The target was a bacterial YcfA family protein, with this sequence: MLQPLTLVVAKTFSGKEVVKILCRDFGFFVVSQKGSHVKLRKIVGRRTLTTVVPLHKELARGTIFGILELAEISEEDFKKFR

The starting binder was a nanobody, numbered here sequentially along its chain: EVQLVESGGGLVQAGESLRLSCAASGSTSGIEMMGWYRQPPGKQREGVAAIYSSGGTVYAESVKGRFAISKANAKNTVYLQMNSLRPEDTAVYYCKVYRRLVTYWGQGTQVTVSS

In silico complex, binder last:
């Protein structure tokens, strides 16, 4: 019985890693934290981008996709930074 | 490379004001954001305020209305006007510059607010 390579699929990011990358590499700024959720903002021209990152140790892929969609960052570009 | 020189920290009484300055030098074309972070005693570094190349500003909610960030573009200098200071504003304040996907940090300046 072959073990699927789904263990590689569990290569996700923690909330802390996502916050770190967004601030360090994409110019976001932490505005506030409420419990386990961190709100980040960035200004691009006249637009304000806002995204919220849960500080879980492992974020589901759908959660990461939603964070990046609001941040207007492609998954491809995001994964270039660790 | 970008070098950051911070100044303006010190000891003040609660209710007083301070103005921090951070001058960026070196390869300063293309700076996208300049800002201030702080590290209170025994706590993690936290964001205070940022100003983007467009002139847009972002503030942590804990300082909104009391602190004002501004910049002098010709000098590549960012300022933080800190009014109505409280003991909980006591921290090492760090300048941050974001340029071409790279973050640069200053060495920090101590702000101490006594009651």
């Amino acid at each position: 019985m072959l073990q699927p390579l789904t263990l590689v699929v569990a290569k996700t990011f923690s909330g802390k890693e996502v916050v770190k990358i967004l601030c360090r590499d994409f110019g976001f700024f932490v505005v506030s934290q409420k419990g386990s959720h961190v709100k980040l903002r960035k200004i691009v021209g006249r637009r304000t981008l806002t995204t919220v990152v849960p500080l879980h140790k492992e974020l589901a892929r759908g959660t990461i996709f939603g964070i990046l969609e609001l941040a207007e960052i492609s998954e491809e570009d995001f994964k270039k930074f660790r | 490379e970008v070098q950051l020189v911070e100044s303006g920290g010190g000891l003040v009484q609660a209710g007083e004001s301070l103005r921090l300055s951070c001058a960026a030098s070196g390869s300063t074309s293309g700076i996208e954001m300049m800002g201030w972070y702080r590290q209170p005693p025994g706590k993690q570094r936290e964001g205070v305020a940022a100003i983007y190349s467009s002139g847009g500003t972002v503030y942590a909610e804990s300082v909104k209305g009391r602190f004002a960030i501004s910049k002098a573009n010709a000098k590549n200098t960012v300022y933080l006007q800190m009014n109505s200071l409280r003991p909980e504003d006591t921290a090492v304040y760090y300048c941050k510059v974001y340029r071409r996907l790279v973050t640069y940090w200053g060495q920090g300046t101590q702000v101490t607010v006594s009651s």

Every structure and every effect on binding described here came from computation, and none was measured in an experiment.

The first mutant combined A50R in CDR2 with Y98R in CDR3, and predicted affinity decreased. In the parent sequence, binder A50 had rested against target F29, while binder Y98 had lain across target D25, F26 and G27 and hydrogen-bonded to the D25 backbone. The mutant could not be docked reliably. Long, charged side chains may have suited these close contacts poorly, though either arginine could have been responsible.

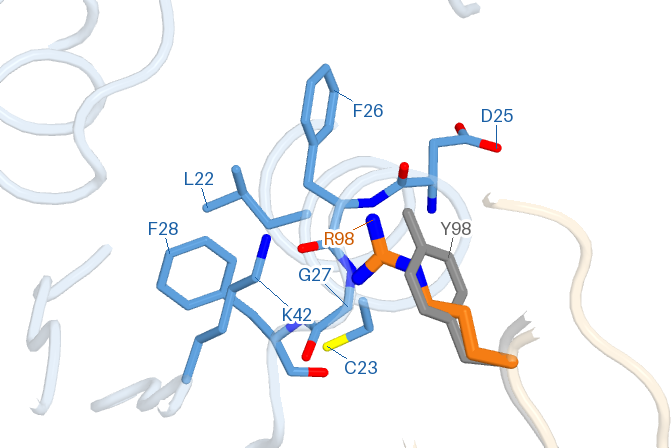
Y98R is overlaid on the parent pose near target D25, F26 and G27, with the old side chain gray, the new one orange and target residues blue. Each close-up shows one of several predicted models, with close polar atoms joined by dashes; the text counts only contacts that most of the models share.

With V58I in CDR2 and T103S in CDR3, predicted affinity increased. Binder V58 had touched F29 and I43 on the target's strands, and the longer isoleucine also reached R41 and K42. Serine kept the threonine's hydrogen bond to the backbone of target R24, while binder S54 lost its packing against target G45. Neither change could be credited alone, and both entered the parent sequence.

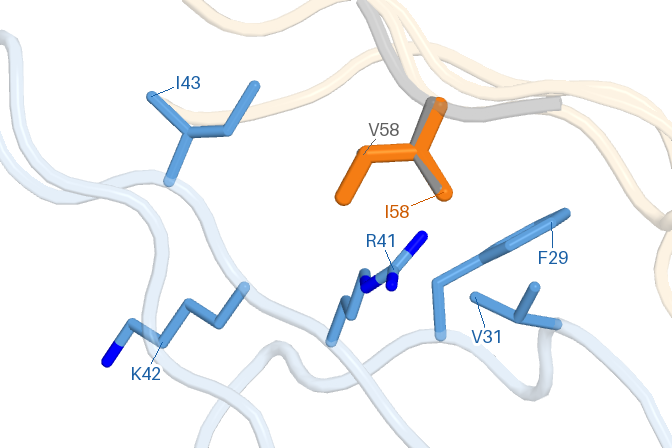
V58I is shown with target F29, R41, K42 and I43.

Y98N, made on its own, decreased predicted affinity. The tyrosine had covered target D25 through G27, whereas asparagine left the binder's placement uncertain. A small amide can form hydrogen bonds, but it probably could not replace the broad face of the ring.

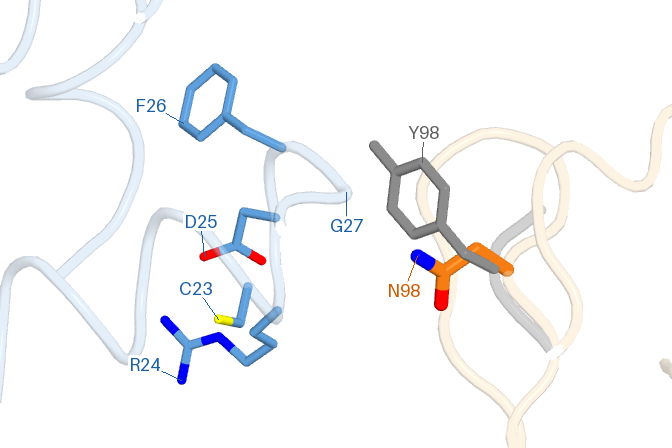
Y98N is laid onto the parent pose beside target D25, F26 and G27.

Pairing I58E with the CDR3 change K96I decreased predicted affinity. One change put a carboxylate where isoleucine had met target F29 and I43. The other removed the lysine that had donated a hydrogen bond to the backbone of target C23. Either could have been costly, and no dependable complex emerged to tell them apart.

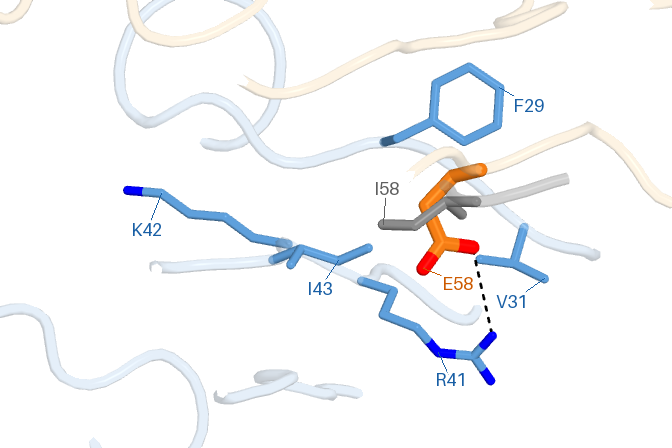
I58E is shown among target F29, R41, K42 and I43.

Next came G56F and Y59L, both in CDR2, and predicted affinity decreased sharply. Binder G56 had only grazed target I43, and binder Y59 had only grazed target V31, so lost contacts hardly explained it. The mutant had no reliable pose. Perhaps the loop needed glycine's flexibility, or had no room for a ring.

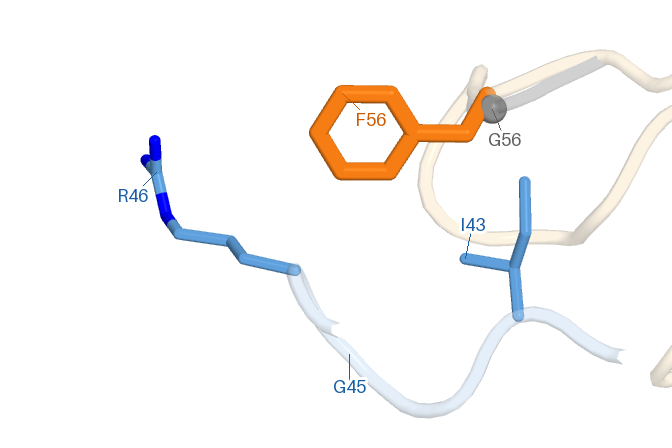
G56F is shown near target I43, G45 and R46.

S54D together with Y98F produced a large decrease in predicted affinity. Binder S54, in CDR2, had hydrogen-bonded to the backbone of target G45, and aspartate replaced its hydroxyl with a charged group that normally cannot donate such a bond. Phenylalanine kept the ring at binder position 98 but lacked the hydroxyl. With the binding mode unresolved, this mutant could not separate the two effects.

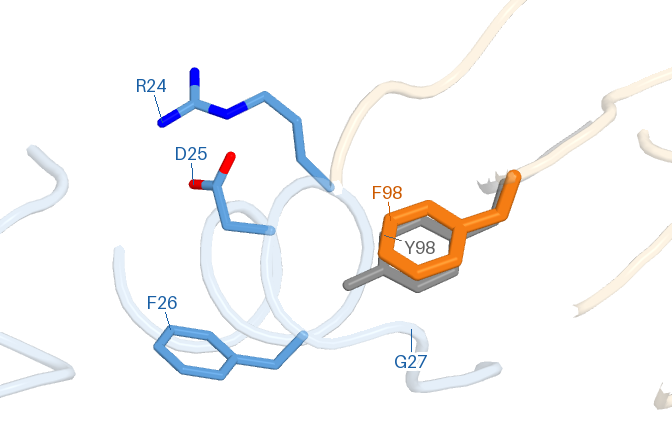
Y98F is superimposed on the parent pose next to target D25, F26 and G27.

Predicted affinity decreased steeply when I58M was combined with Y98N, and the model found no convincing arrangement. The drop was greater than with Y98N alone, which suggested that methionine added a cost. Its long, flexible chain may have fitted between target F29 and I43 less well than a compact, branched one.

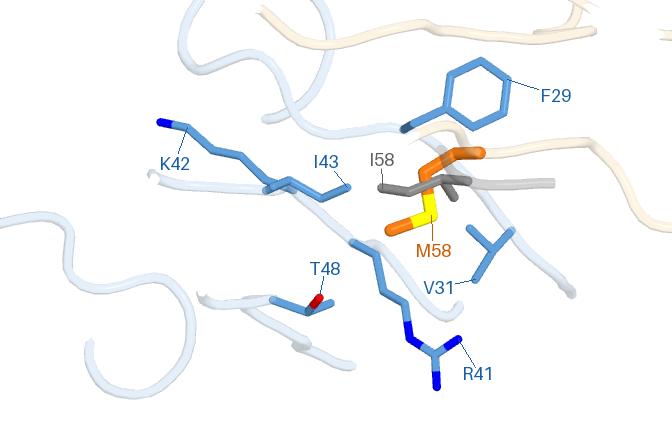
I58M is shown with target F29, V31, R41 and I43.

For the CDR2 pair Y52P and T57Y, predicted affinity decreased greatly. Binder Y52 had hydrogen-bonded to the backbone of target G27 and leaned on K42 and I43, while binder T57 had just brushed I43. The mutant's position was uncertain. Proline removed the tyrosine's ring and hydroxyl and may have bent the loop, although the new bulk at 57 could also have contributed.

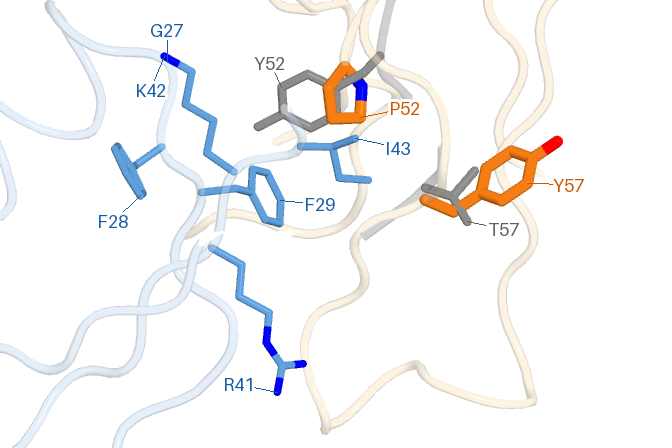
Y52P and T57Y are laid onto the parent pose near target G27, K42 and I43.

E32T in CDR1, made with I58A, decreased predicted affinity by a wide margin. Binder E32 had made no lasting contact with the target, whereas I58 had sat against target F29 and the stretch from R41 to I43. Losing that hydrophobic bulk was the likelier cause, but the changes were not separated and the complex could not be modelled with confidence.

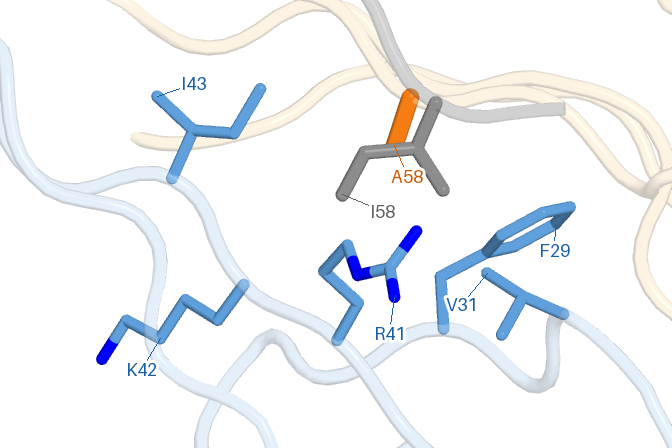
I58A is shown facing target F29, R41, K42 and I43.

A large decrease in predicted affinity followed I58T with Y98D, and no trustworthy pose was found. Threonine brought a hydroxyl to the nonpolar contact with target F29 and I43. Aspartate replaced the binder's ring with a negative charge near target D25, where repulsion was plausible.

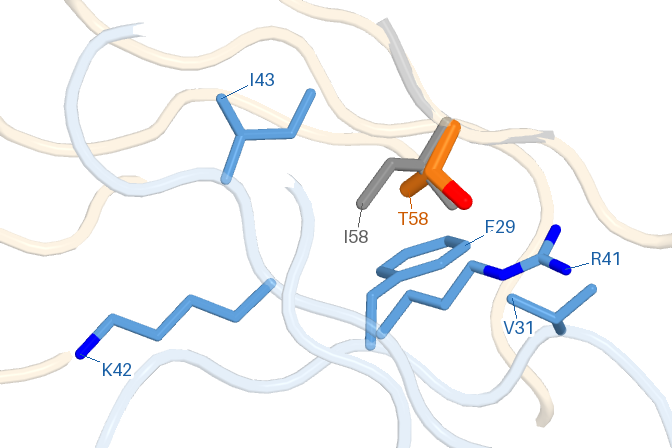
I58T is overlaid on the parent pose beside target F29 and I43.

The mutant carrying Y52S and the CDR3 change L101F decreased predicted affinity. Serine still touched target I43, but gave up the contact with K42 and the bond to G27. It bonded instead to the G45 backbone, which binder S54 now only rested against. Binder L101 had skimmed target R24 and D25, whereas phenylalanine reached target F26 and F81. Binder M33 also met target G27, and binder K64 came near the like-charged target R41. The new packing apparently did not offset the lost tyrosine contacts or that possible repulsion.

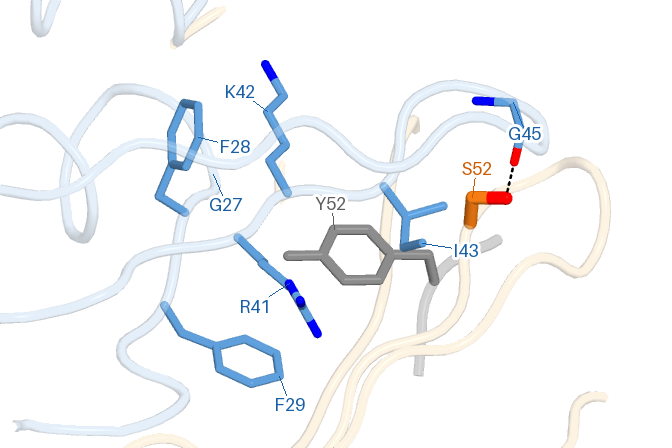
Y52S is shown with target G27, K42, I43 and G45.

When Y98F was made alone, predicted affinity increased. Phenylalanine lost the hydrogen bond to the target's D25 backbone but still covered D25, F26 and G27. The ring therefore seemed to be what mattered, and the hydroxyl may not have repaid the cost of leaving water. This also pointed to S54D as the problem in the earlier pair. The parent sequence took on Y98F.

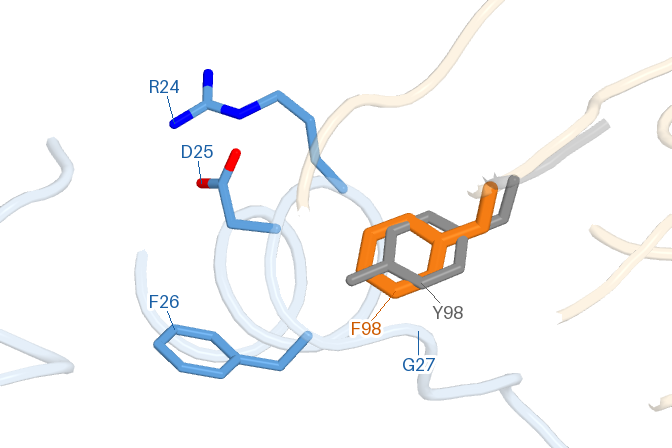
Y98F is shown against target D25, F26 and G27.

Reverting with I58V left predicted affinity essentially unchanged. Valine gave up target R41 and K42 but held F29 and I43, suggesting that those two were the useful contacts, and that T103S may have mattered in the earlier gain. The parent sequence kept isoleucine.

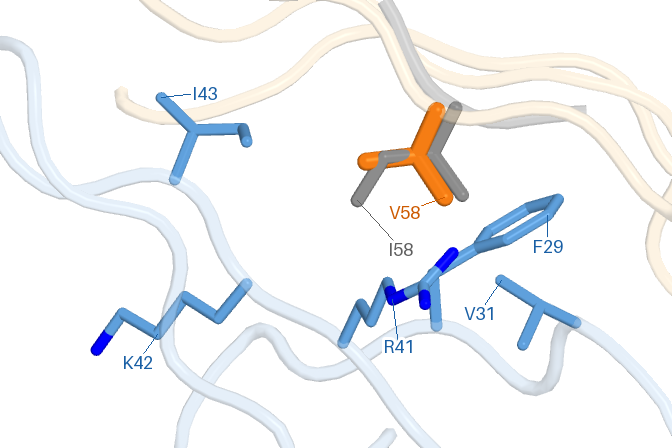
I58V is shown with target F29, R41, K42 and I43.

F98L decreased predicted affinity. Where phenylalanine had lain across target D25 through G27, leucine made only glancing contact with R24 and G27. Hydrophobicity alone was apparently not enough, and this end of the target's helix seemed to favor a flat aromatic surface.

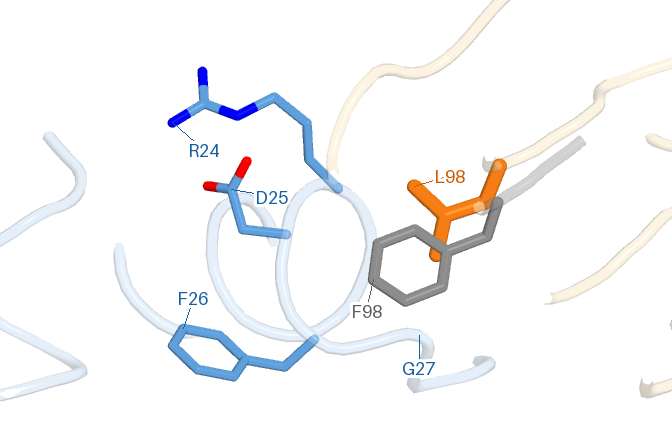
F98L is shown beside target R24, D25, F26 and G27.

With T57A and L101P together, predicted affinity increased. At binder position 57, alanine brushed target I43 just as threonine had. At 101, a faint contact with target D25 gave way to proline sitting against target F81. That contact, or a stiffer CDR3, may have helped, though the alanine could not be ruled out. Both changes joined the parent sequence.

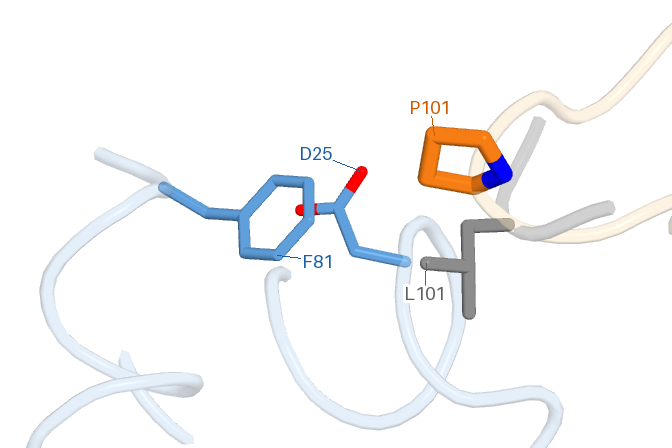
L101P is shown with target D25 and F81.

G56A added just a methyl group, and predicted affinity decreased sharply. Alanine pressed on target I43 more than glycine had, but binder S54 lost both its hydrogen bond and its packing with target G45. Glycine probably allowed a loop shape that held S54 in place, which would also fit the result with G56F.

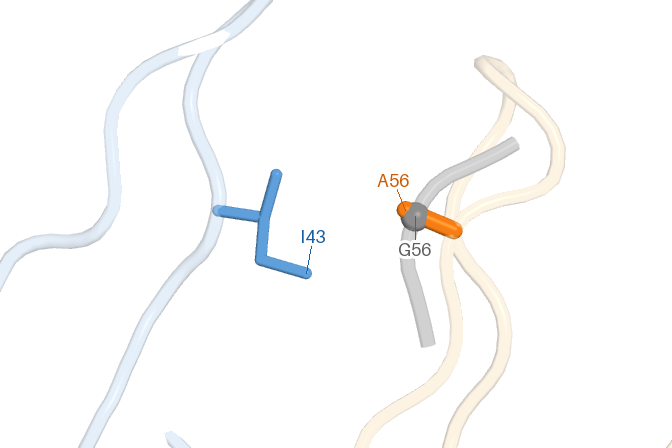
G56A is shown next to target I43.

Combining I58V with P101S increased predicted affinity. Valine again kept target F29 and I43, while serine left target F81 and only skimmed R24 and D25. Binder Y52 gained a hydrogen bond to the backbone of target R41. Since I58V had been neutral in an earlier background, the serine may have been responsible, though its own contacts did not explain the gain. This became the parent sequence.

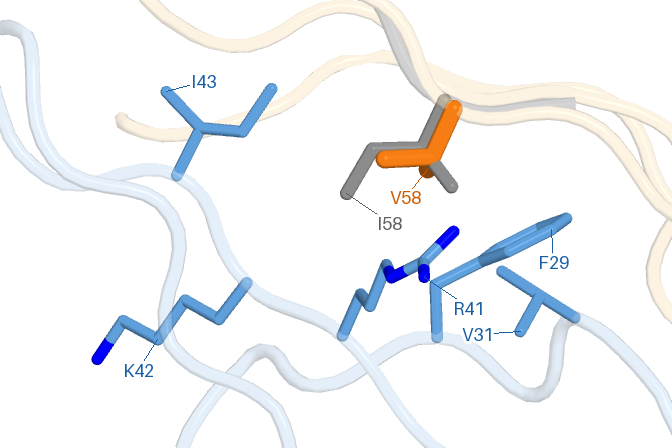
I58V is shown alongside target F29, R41, K42 and I43.

A50I by itself caused a large decrease in predicted affinity. Alanine had fitted against target F29, and with isoleucine the binder no longer settled into a credible pose. As with the earlier arginine, there was probably too little room for a bigger side chain.

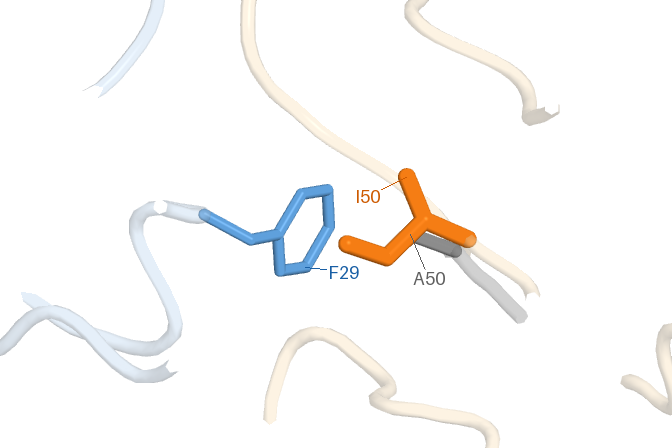
A50I is shown facing target F29.

S54R with G56R decreased predicted affinity substantially. Binder R56 lay against target I43 and hydrogen-bonded to T48 and the R46 backbone. However, binder R54 touched target G45 without the serine's hydrogen bond, and binder Y52 lost its bond to target R41. The new bonds apparently could not compensate for a disturbed CDR2, and extra positive charge near the target's arginines may also have hurt.

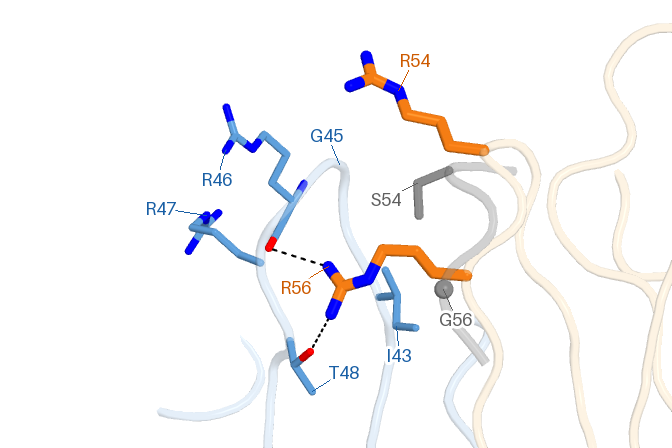
S54R and G56R are shown with target I43, G45, R46 and T48.

The best design was thus the mutant made with I58V and P101S. It differed from the start by T57A, Y98F, L101S and T103S, with a confidently modelled interface and much higher predicted affinity. Its sequence was: EVQLVESGGGLVQAGESLRLSCAASGSTSGIEMMGWYRQPPGKQREGVAAIYSSGGAVYAESVKGRFAISKANAKNTVYLQMNSLRPEDTAVYYCKVFRRSVSYWGQGTQVTVSS

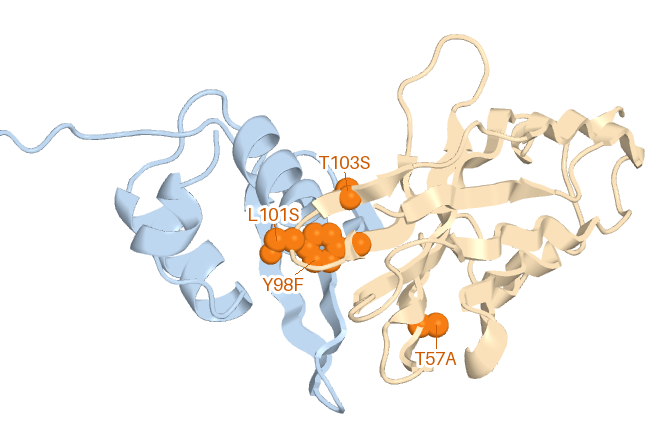
The final complex is shown with the target pale blue, the binder pale orange and the side chains that differ from the start as orange spheres.

So what did this target want? The predictions favored an aromatic ring at binder position 98, preferably phenylalanine, over target D25 through G27. Around target F29 they favored a small alanine at binder 50 and valine or isoleucine at 58, with framework Y37, which was never varied, completing the contact.

The modelled hydrogen bonds went to the target's backbone: binder Y52 to G27 and R41, S54 to G45, E61 to V31, K96 to C23, and S103 to R24. The predictions favored keeping those partners and glycine at 56, while alanine at 57 and serine at 101 and 103 were supported only in combinations. They argued against bulk at 50, any side chain at 56, a nonaromatic residue at 98 and, less certainly, polar residues at 58 or charge at 54. Extra contacts were not worth having when they came at the expense of CDR2's bonds to the target backbone.